Design review: a minibinder for an alphaproteobacterial helix-turn-helix regulator

The target is a helix-turn-helix transcriptional regulator from Alphaproteobacteria.

Target sequence: MSELERSQQPESGPARNEGDVTLSPRQTECLFWVQEGKSSRDIGVILGVSHRIVERHVFRACQKLGVKTRLQAVIRARTLGIISDPPRSDRRPRYT

Starting binder sequence: PSRRMIILQVRDVIGLLEEEIKEGNTKVDDIIEQARIIERNLRKAGRYREAERQREAREYLERAARLGDKEEKFRYMREAIEVLKEVLRALLQ

Computed backbone of the complex, before any changes:
């Protein structure tokens, strides 16, 4: 029962990063493209921002998720349901 | 560039500035670069009034970058946010 009252957890900190993390829409988009293997420069072209802005977004996302690397941020964001599976041709159910 | 793309770019700059103020960070040089890109995109889209307002926001950020006092930097960053919100509202109509 990892947590009983999902809407009543007002705290922030390491113990609550899993359930209470809110990324900006842009931070979420950046992590989605990191999951797709895109560089910060590629993401910048996709989103119409400089790669330095992308790196700032990823840094803030890592900070909010309580992790140190962009790969860890993607994994944590997927675990929390913040981003979905990659948009690739392997959309078939996992065990079929 | 599409109107939707420009809207997202403006929202992004607003959110960055708000978050950096909250974190106590006054480094805006990369944000100034992005503001110039948005200004150019607004002109390409024929949104000349919004482009002039965007330029005003960028000038506030440039003022913040030149100041030494942190609280004055934040004040100009907040002024830029208010102008950018006006640009966003105009684009959303």
């Amino acid at each position: 029962m990892s947590e009983l009252e999902r809407s009543q957890q007002p705290e922030s900190g390491p113990a609550r990063n899993e359930g209470d993390v809110t990324l900006s829409p842009r931070q979420t988009e950046c992590l989605f493209w990191v999951q797709e293997g895109k560089s910060s420069r590629d993401i910048g072209v996709i989103l119409g921002v400089s790669h330095r802005i992308v790196e700032r977004h990823v840094f803030r996302a890592c900070q909010k998720l309580g992790v140190k690397t962009r790969l860890q941020a993607v994994i944590r964001a997927r675990t929390l349901g913040i981003i979905s599976d990659p948009p690739r041709s392997d959309r078939r159910p996992r065990y079929t | 560039p599409s109107r939707r793309m420009i809207i997202l770019q403006v929202r992004d700059v607003i959110g960055l500035l708000e978050e950096e103020i909250k974190e106590g960070n006054t480094k805006v040089d990369d944000i100034i670069e992005q503001a110039r890109i948005i200004e150019r995109n607004l002109r390409k889209a024929g949104r000349y009034r919004e482009a002039e307002r965007q330029r005003e926001a960028r000038e506030y950020l440039e003022r913040a970058a030149r100041l030494g006092d942190k609280e004055e930097k934040f004040r100009y960053m907040r002024e830029a946010i208010e102008v950018l919100k006006e640009v966003l509202r105009a684009l959303l109509q």

All structures and binding effects here, however plausible, are computed rather than measured.

The first step changes the binder's leucine 8 to tyrosine, glutamine 9 to asparagine and glutamine 34 to leucine. The predicted outcome is no real change in binding. On helix 1, Tyr8 reaches the target's Pro25, Arg26 and Glu29, where leucine only grazed Arg26, and Asn9 hydrogen-bonds to Arg26 instead of the Gly48 backbone. On helix 2, Leu34 gives up its own Gly48 bond but lies against Val49 and Ile53. Gains and losses may cancel, and the starting design remains the reference.

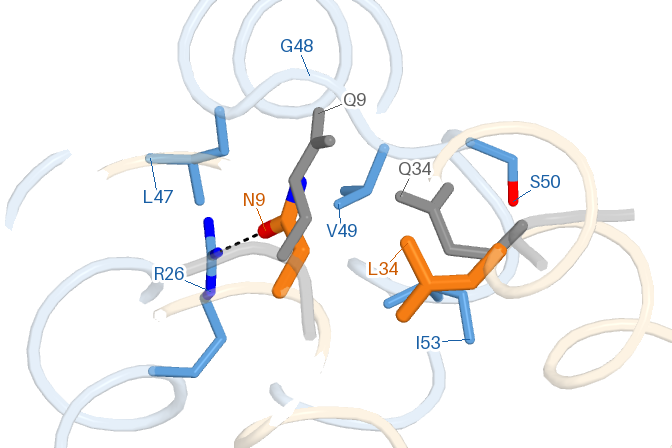
Glutamine 34 to leucine and glutamine 9 to asparagine near target Arg26, Gly48, Val49 and Ile53, with old side chains gray, new ones orange and target residues blue. Each close-up shows one of several predicted models, with close polar atoms joined by dashes; some don't hold up in repeat predictions, and the text doesn't count them.

The binder with aspartate 30 to proline and isoleucine 31 to phenylalanine is predicted to bind far more avidly than the reference. Pro30 keeps contact with the target's Arg52 but forfeits aspartate's salt bridge to Arg56, while Phe31 settles against Ile53, which isoleucine scarcely reached. The binder's Glu19 also shifts from target Gln27 to Arg60. Proline may steady the first turn of helix 2 and the ring may cover a nonpolar patch, though their contributions cannot be separated. Both enter the reference.

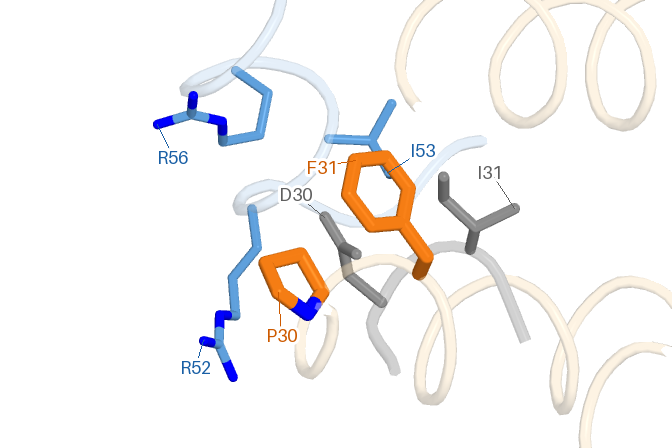
Aspartate 30 to proline and isoleucine 31 to phenylalanine, with target Arg52, Ile53 and Arg56.

Modelling places leucine 8 to isoleucine, glutamate 20 to tyrosine and aspartate 29 to threonine, taken together, far below the reference. No reliable complex emerges. Leu8 and Asp29 were marginal to the interface, whereas Glu20, on helix 1, formed salt bridges with the target's Arg56 and Arg60. Losing that charge is the likeliest cause.

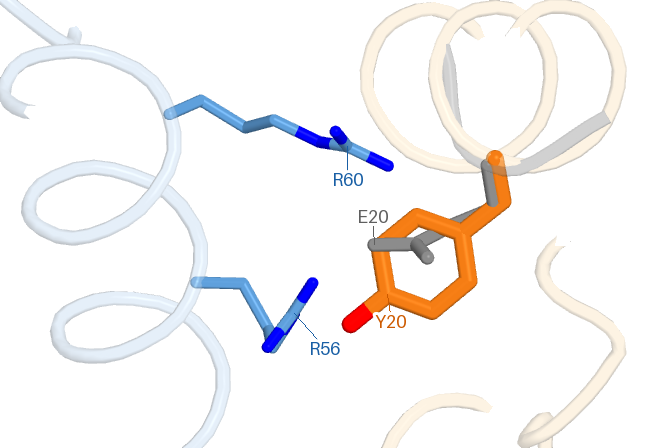
Glutamate 20 to tyrosine, with the variant overlaid on the earlier design's pose, near target Arg56 and Arg60.

Changing leucine 16 to tyrosine and glutamate 23 to asparagine in helix 1 strongly disfavors predicted binding. The variant cannot be placed on the target with confidence. Leu16 sat among the target's Ile53, Arg56 and His57, where a larger, hydroxyl-bearing ring may not fit. Glu23 only brushed Arg60 and Gln63, although its replacement could contribute too.

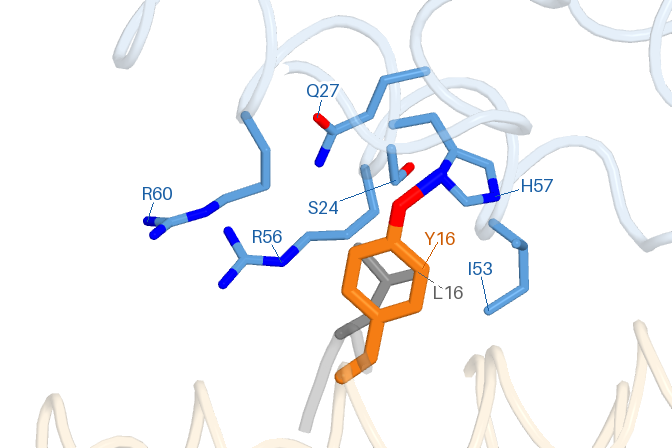
Leucine 16 to tyrosine, with target Gln27, Ile53, Arg56, His57 and Arg60.

The computed outcome of leucine 8 to isoleucine, aspartate 12 to glutamine and glutamate 20 to aspartate is a large loss of binding. The binding mode becomes uncertain. Asp12 paired with the target's Arg26 and hydrogen-bonded to His57, and glutamine lacks the charge for that pairing. Asp20 stays acidic but may be too short to reach Arg56 and Arg60.

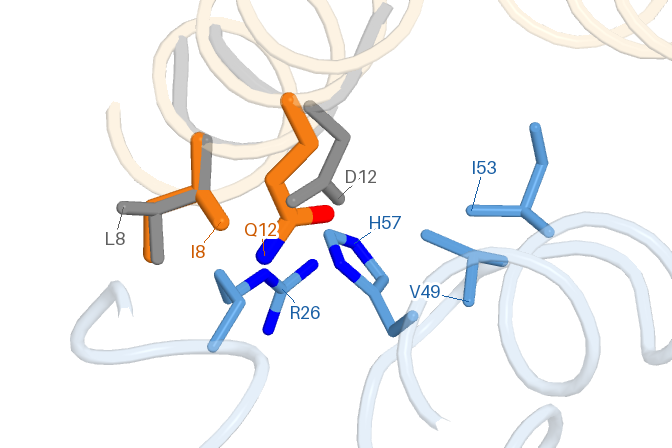
Aspartate 12 to glutamine and leucine 8 to isoleucine, overlaid on the earlier design's pose, near target Arg26, Val49, Ile53 and His57.

With leucine 8 to threonine, proline 30 to aspartate and phenylalanine 74 to leucine, the binder is expected to bind much less avidly than the reference. No dependable arrangement is found. The proline that rested against the target's Arg52 is gone, which may loosen helix 2. Phe74, on helix 4, had no lasting contact with the target, so any effect there would probably act through the binder's fold.

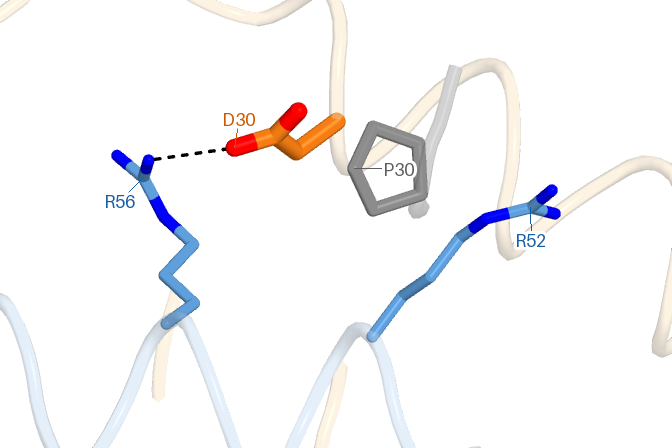
Proline 30 to aspartate, with target Arg52 and Arg56.

The prediction for leucine 8 to isoleucine, glutamate 23 to threonine and proline 30 to aspartate falls far below the reference. Again the complex is unresolved. Leu8 and Glu23 touched the target only lightly, so suspicion falls on the return to Asp30. However, both steps that restore it also put a beta-branched residue at position 8, which could strain helix 1.

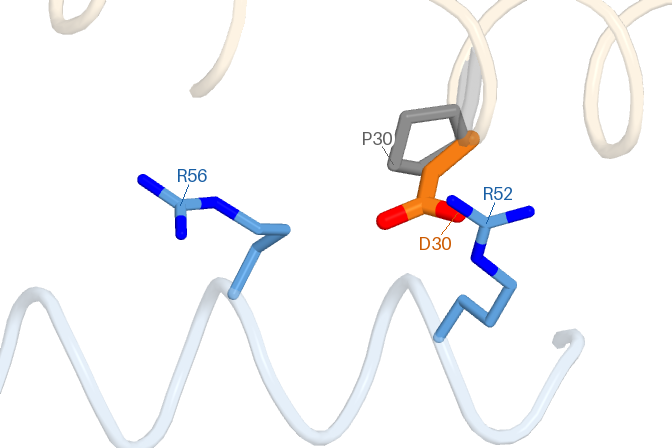
Proline 30 to aspartate, overlaid on the earlier design's pose, near target Arg52 and Arg56.

Glutamine 9 to histidine, alone in the binding region, strongly disfavors binding in the model. His9 hydrogen-bonds to the backbone of the target's Leu47 instead of Gly48, and its ring lies against Gly48 and Val49. Elsewhere, target Arg56 trades contact with the binder's Leu16 for Pro30, and the binder's Glu19 loses a backbone hydrogen bond with Arg60. These modest shifts do not readily explain so large a drop.

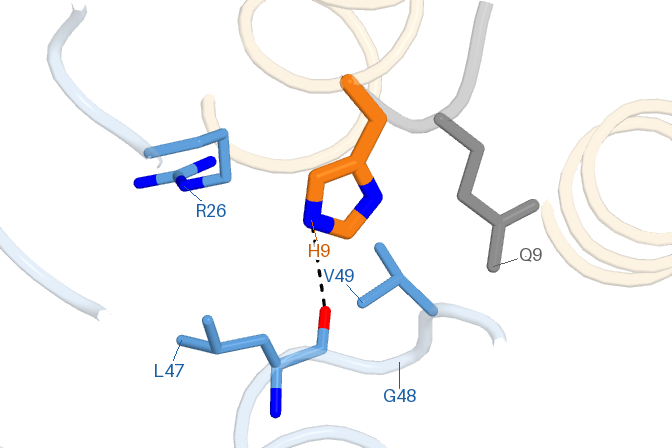
Glutamine 9 to histidine, with target Arg26, Leu47, Gly48 and Val49.

Aspartate 12 to leucine with glutamate 33 to arginine brings a large predicted loss of binding. The model finds no convincing placement. Asp12 and Glu33 formed salt bridges with the target's Arg26 and Arg52, respectively. Leucine cannot replace the first, and arginine would put like charges together at the second, so either edit could account for the result.

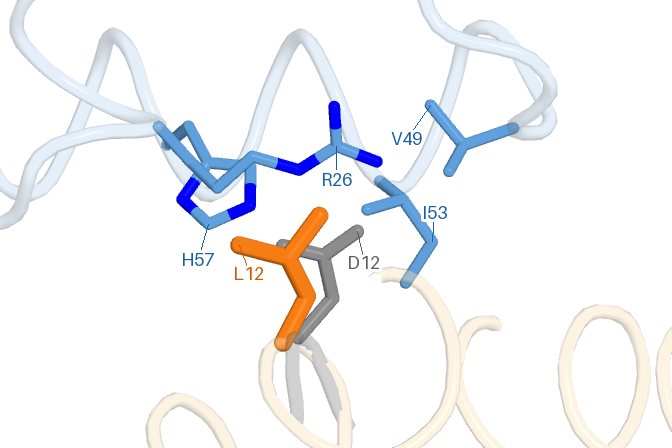
Aspartate 12 to leucine, overlaid on the earlier design's pose, near target Arg26, Val49, Ile53 and His57.

The binder with proline 30 to valine and glutamate 33 to aspartate should, by the prediction, bind less avidly than the reference. Val30 keeps contact with the target's Arg52 and adds Ile53, but the shorter Asp33 hardly reaches Arg52 and loses the salt bridge. The extra nonpolar contact apparently cannot offset the lost bridge, the lost proline, or both.

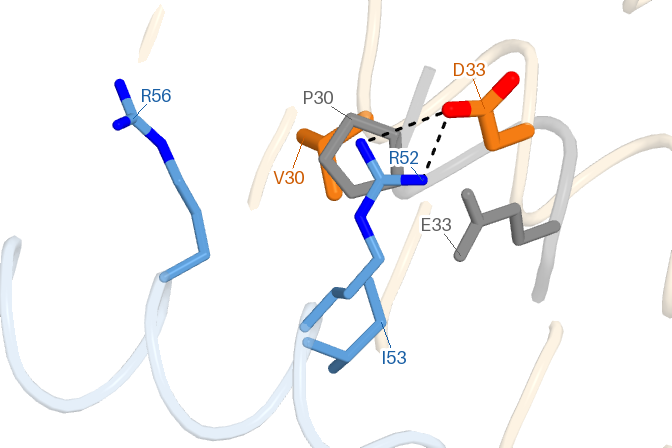
Proline 30 to valine and glutamate 33 to aspartate, with target Arg52, Ile53 and Arg56.

Calculation puts leucine 16 to alanine with aspartate 29 to glutamate far below the reference. Ala16 only skims the target's His57, abandoning Ile53 and Arg56, and the binder's Glu19 swaps Arg60 for Gln27. Position 29 stays at the fringe of target Arg52. The missing bulk at 16 is the probable cause; with the tyrosine result, it suggests a site suited to leucine's size.

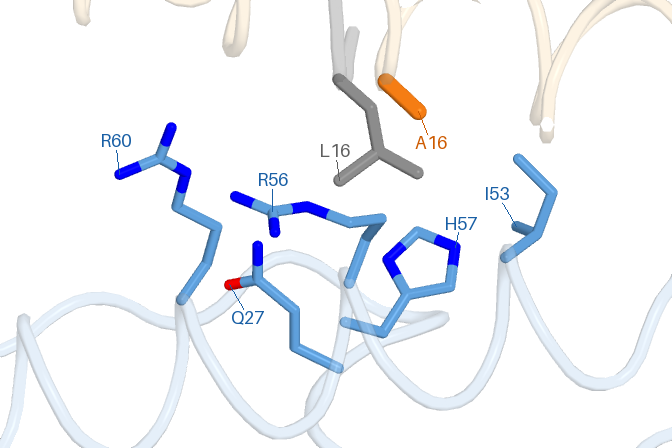
Leucine 16 to alanine, with target Gln27, Ile53, Arg56, His57 and Arg60.

Glutamate 23 to isoleucine, in helix 1, favors predicted binding. Where glutamate only brushed the target's Arg60 and Gln63, Ile23 rests against Arg60, plausibly using the nonpolar stretch of the arginine side chain. The binder's Glu19 loses some contact with Arg60 but regains Gln27, and target Arg56 moves from Leu16 to Pro30. Ile23 joins the reference.

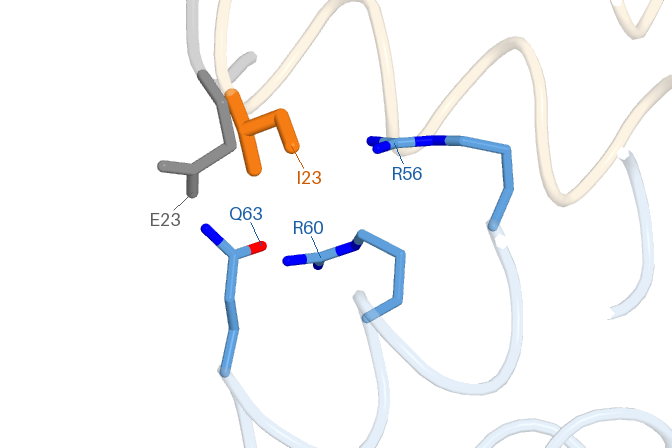
Glutamate 23 to isoleucine, with target Arg56, Arg60 and Gln63.

The modelled outcome of proline 30 to asparagine and phenylalanine 31 to tyrosine is a large loss of binding. Pro30 lay against the target's Arg52 and Arg56, whereas Asn30 only grazes Arg52 and Ile53. Tyr31 still covers Ile53, but the binder's Ile37 loses target Ser50. This again points to proline helping to seat helix 2, though the added hydroxyl may also carry a cost.

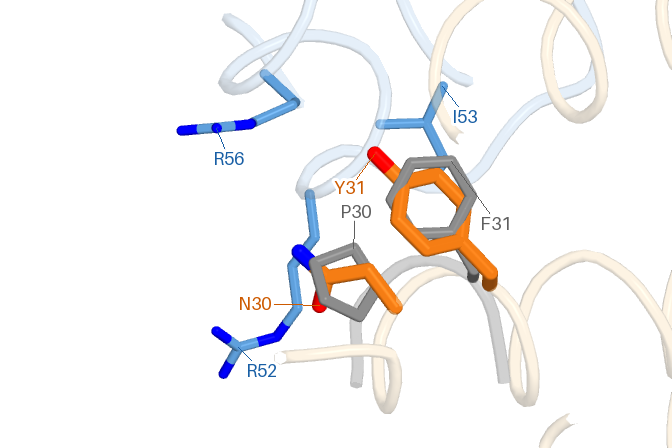
Proline 30 to asparagine and phenylalanine 31 to tyrosine, with target Arg52, Ile53 and Arg56.

A binder carrying glutamine 9 to histidine and arginine 36 to glutamate is predicted to bind far less avidly than the reference. It has no trustworthy position on the target. The glutamine's bond to the target's Gly48 backbone is removed, while Arg36, on helix 2, had no persistent target contact. Histidine may be responsible, as before, or the charge reversal may disturb the binder itself.

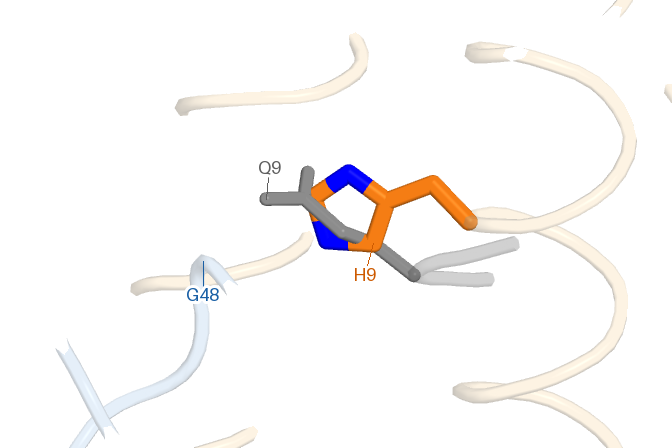
Glutamine 9 to histidine, with target Gly48.

Glutamine 34 to threonine is computed to rank far below the reference. The complex is no longer well defined. In the reference, Gln34 lies across the target's Val49 and Ile53 and hydrogen-bonds to the Ser50 backbone. Threonine is probably too short to span that surface, and its branching suits a helix poorly.

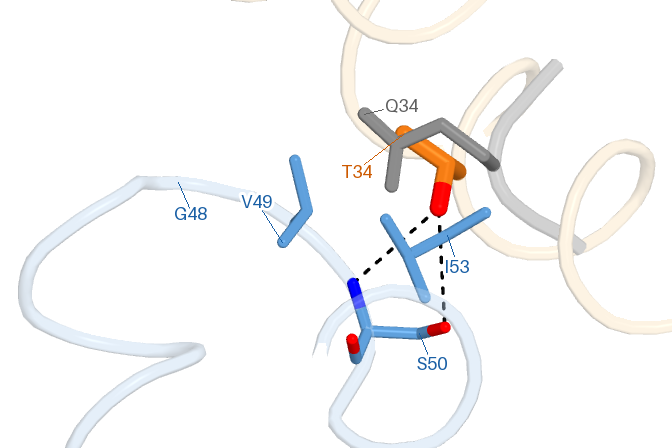
Glutamine 34 to threonine, with target Gly48, Val49, Ser50 and Ile53.

Together, glutamine 9 to histidine, glutamine 54 to leucine and valine 87 to isoleucine favor binding in the prediction. His9 again exchanges the target's Gly48 backbone bond for one to Leu47 and lies against Gly48 and Val49. Leu54 on helix 3 and Ile87 on helix 4 make no lasting target contact, but may firm up the binder's fold. Since the same histidine contacts accompanied a large loss earlier, contacts alone do not explain this gain. All three edits enter the reference.

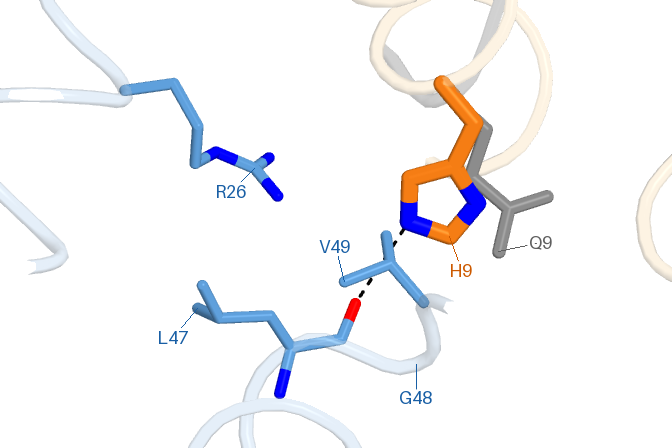
Glutamine 9 to histidine, with target Arg26, Leu47, Gly48 and Val49.

Glycine 15 to asparagine with arginine 75 to lysine yields no real change in predicted binding. These positions, on helices 1 and 4, do not consistently touch the target before or after, which fits the neutral result. The reference is unchanged.

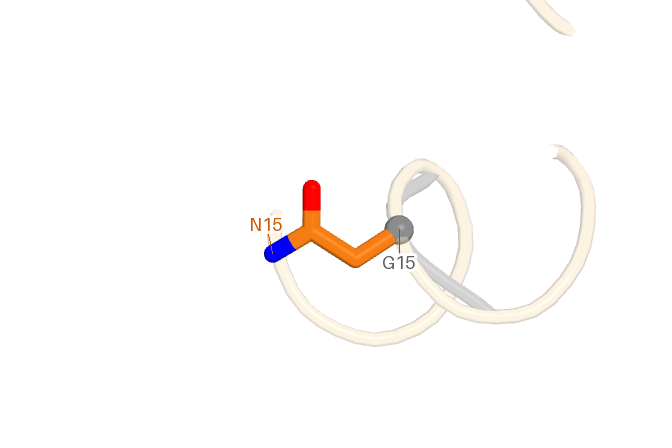
Glycine 15 to asparagine, with the old binder overlaid on the new pose and no target residue near enough to draw.

The binder with glutamine 34 to histidine is expected to bind much less avidly than the reference. No credible complex is obtained. A rigid ring probably cannot follow glutamine's path across the target's Val49 and Ile53 to the Ser50 backbone. Leucine was tolerated here alongside other edits in the starting design, so shape may matter more than the hydrogen bond.

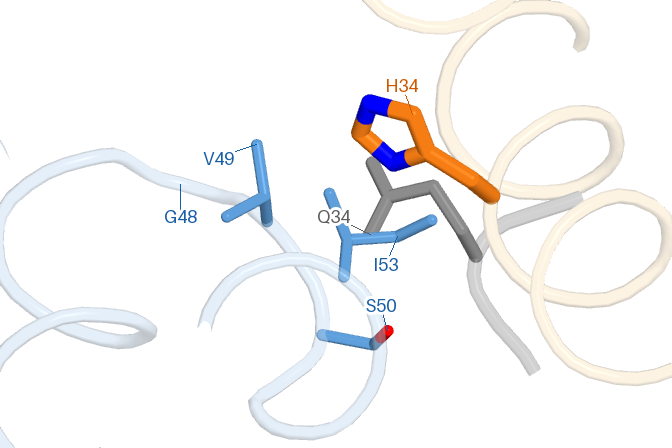
Glutamine 34 to histidine, with target Gly48, Val49, Ser50 and Ile53.

The best design overall carries His9, Ile23, Pro30, Phe31, Leu54 and Ile87. It is predicted to bind far better than the starting design, with a confidently modelled interface.

Final binder sequence: PSRRMIILHVRDVIGLLEEEIKIGNTKVDPFIEQARIIERNLRKAGRYREAERLREAREYLERAARLGDKEEKFRYMREAIEVLKEILRALLQ

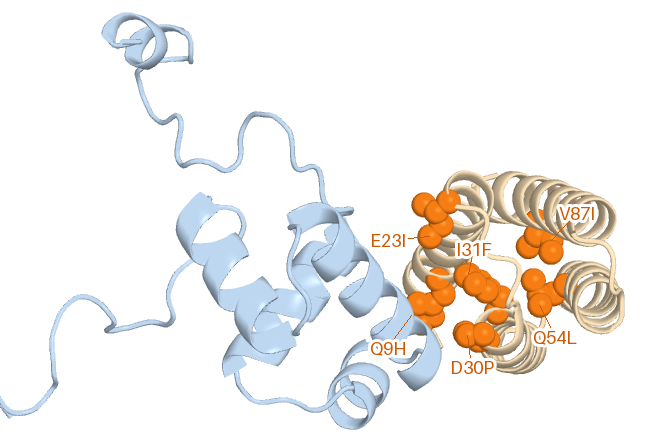
The whole final complex, with the target pale blue, the binder pale orange and side chains that differ from the start as orange spheres.

The predictions favor a binder whose first two helices combine acidic side chains with closely fitted nonpolar ones. The acids face a basic target surface: Asp12 meets the target's Arg26 and His57, Glu19 its Gln27, Arg60 and Lys64, Glu20 its Arg56, and Glu33 its Ser50 and Arg52. Among them, the binder's Leu16, Phe31 and Gln34 surround target Ile53, with Gln34 also reaching Val49 and Ser50, and Ile37 resting on Ser50. The target's arginines welcome nonpolar partners too, with Ile23 against Arg60 and Pro30 against Arg52 and Arg56. His9, on the target's Leu47 to Val49 stretch, is favored only in the company of Ile23, Leu54 and Ile87.

The predictions argue against threonine or histidine at binder position 34, each tested alone. On the weaker evidence of combined edits, they also argue against removing the charge at 12, neutralizing or shortening Glu20, shortening or reversing the charge of Glu33, making Leu16 much larger or smaller, and replacing Pro30.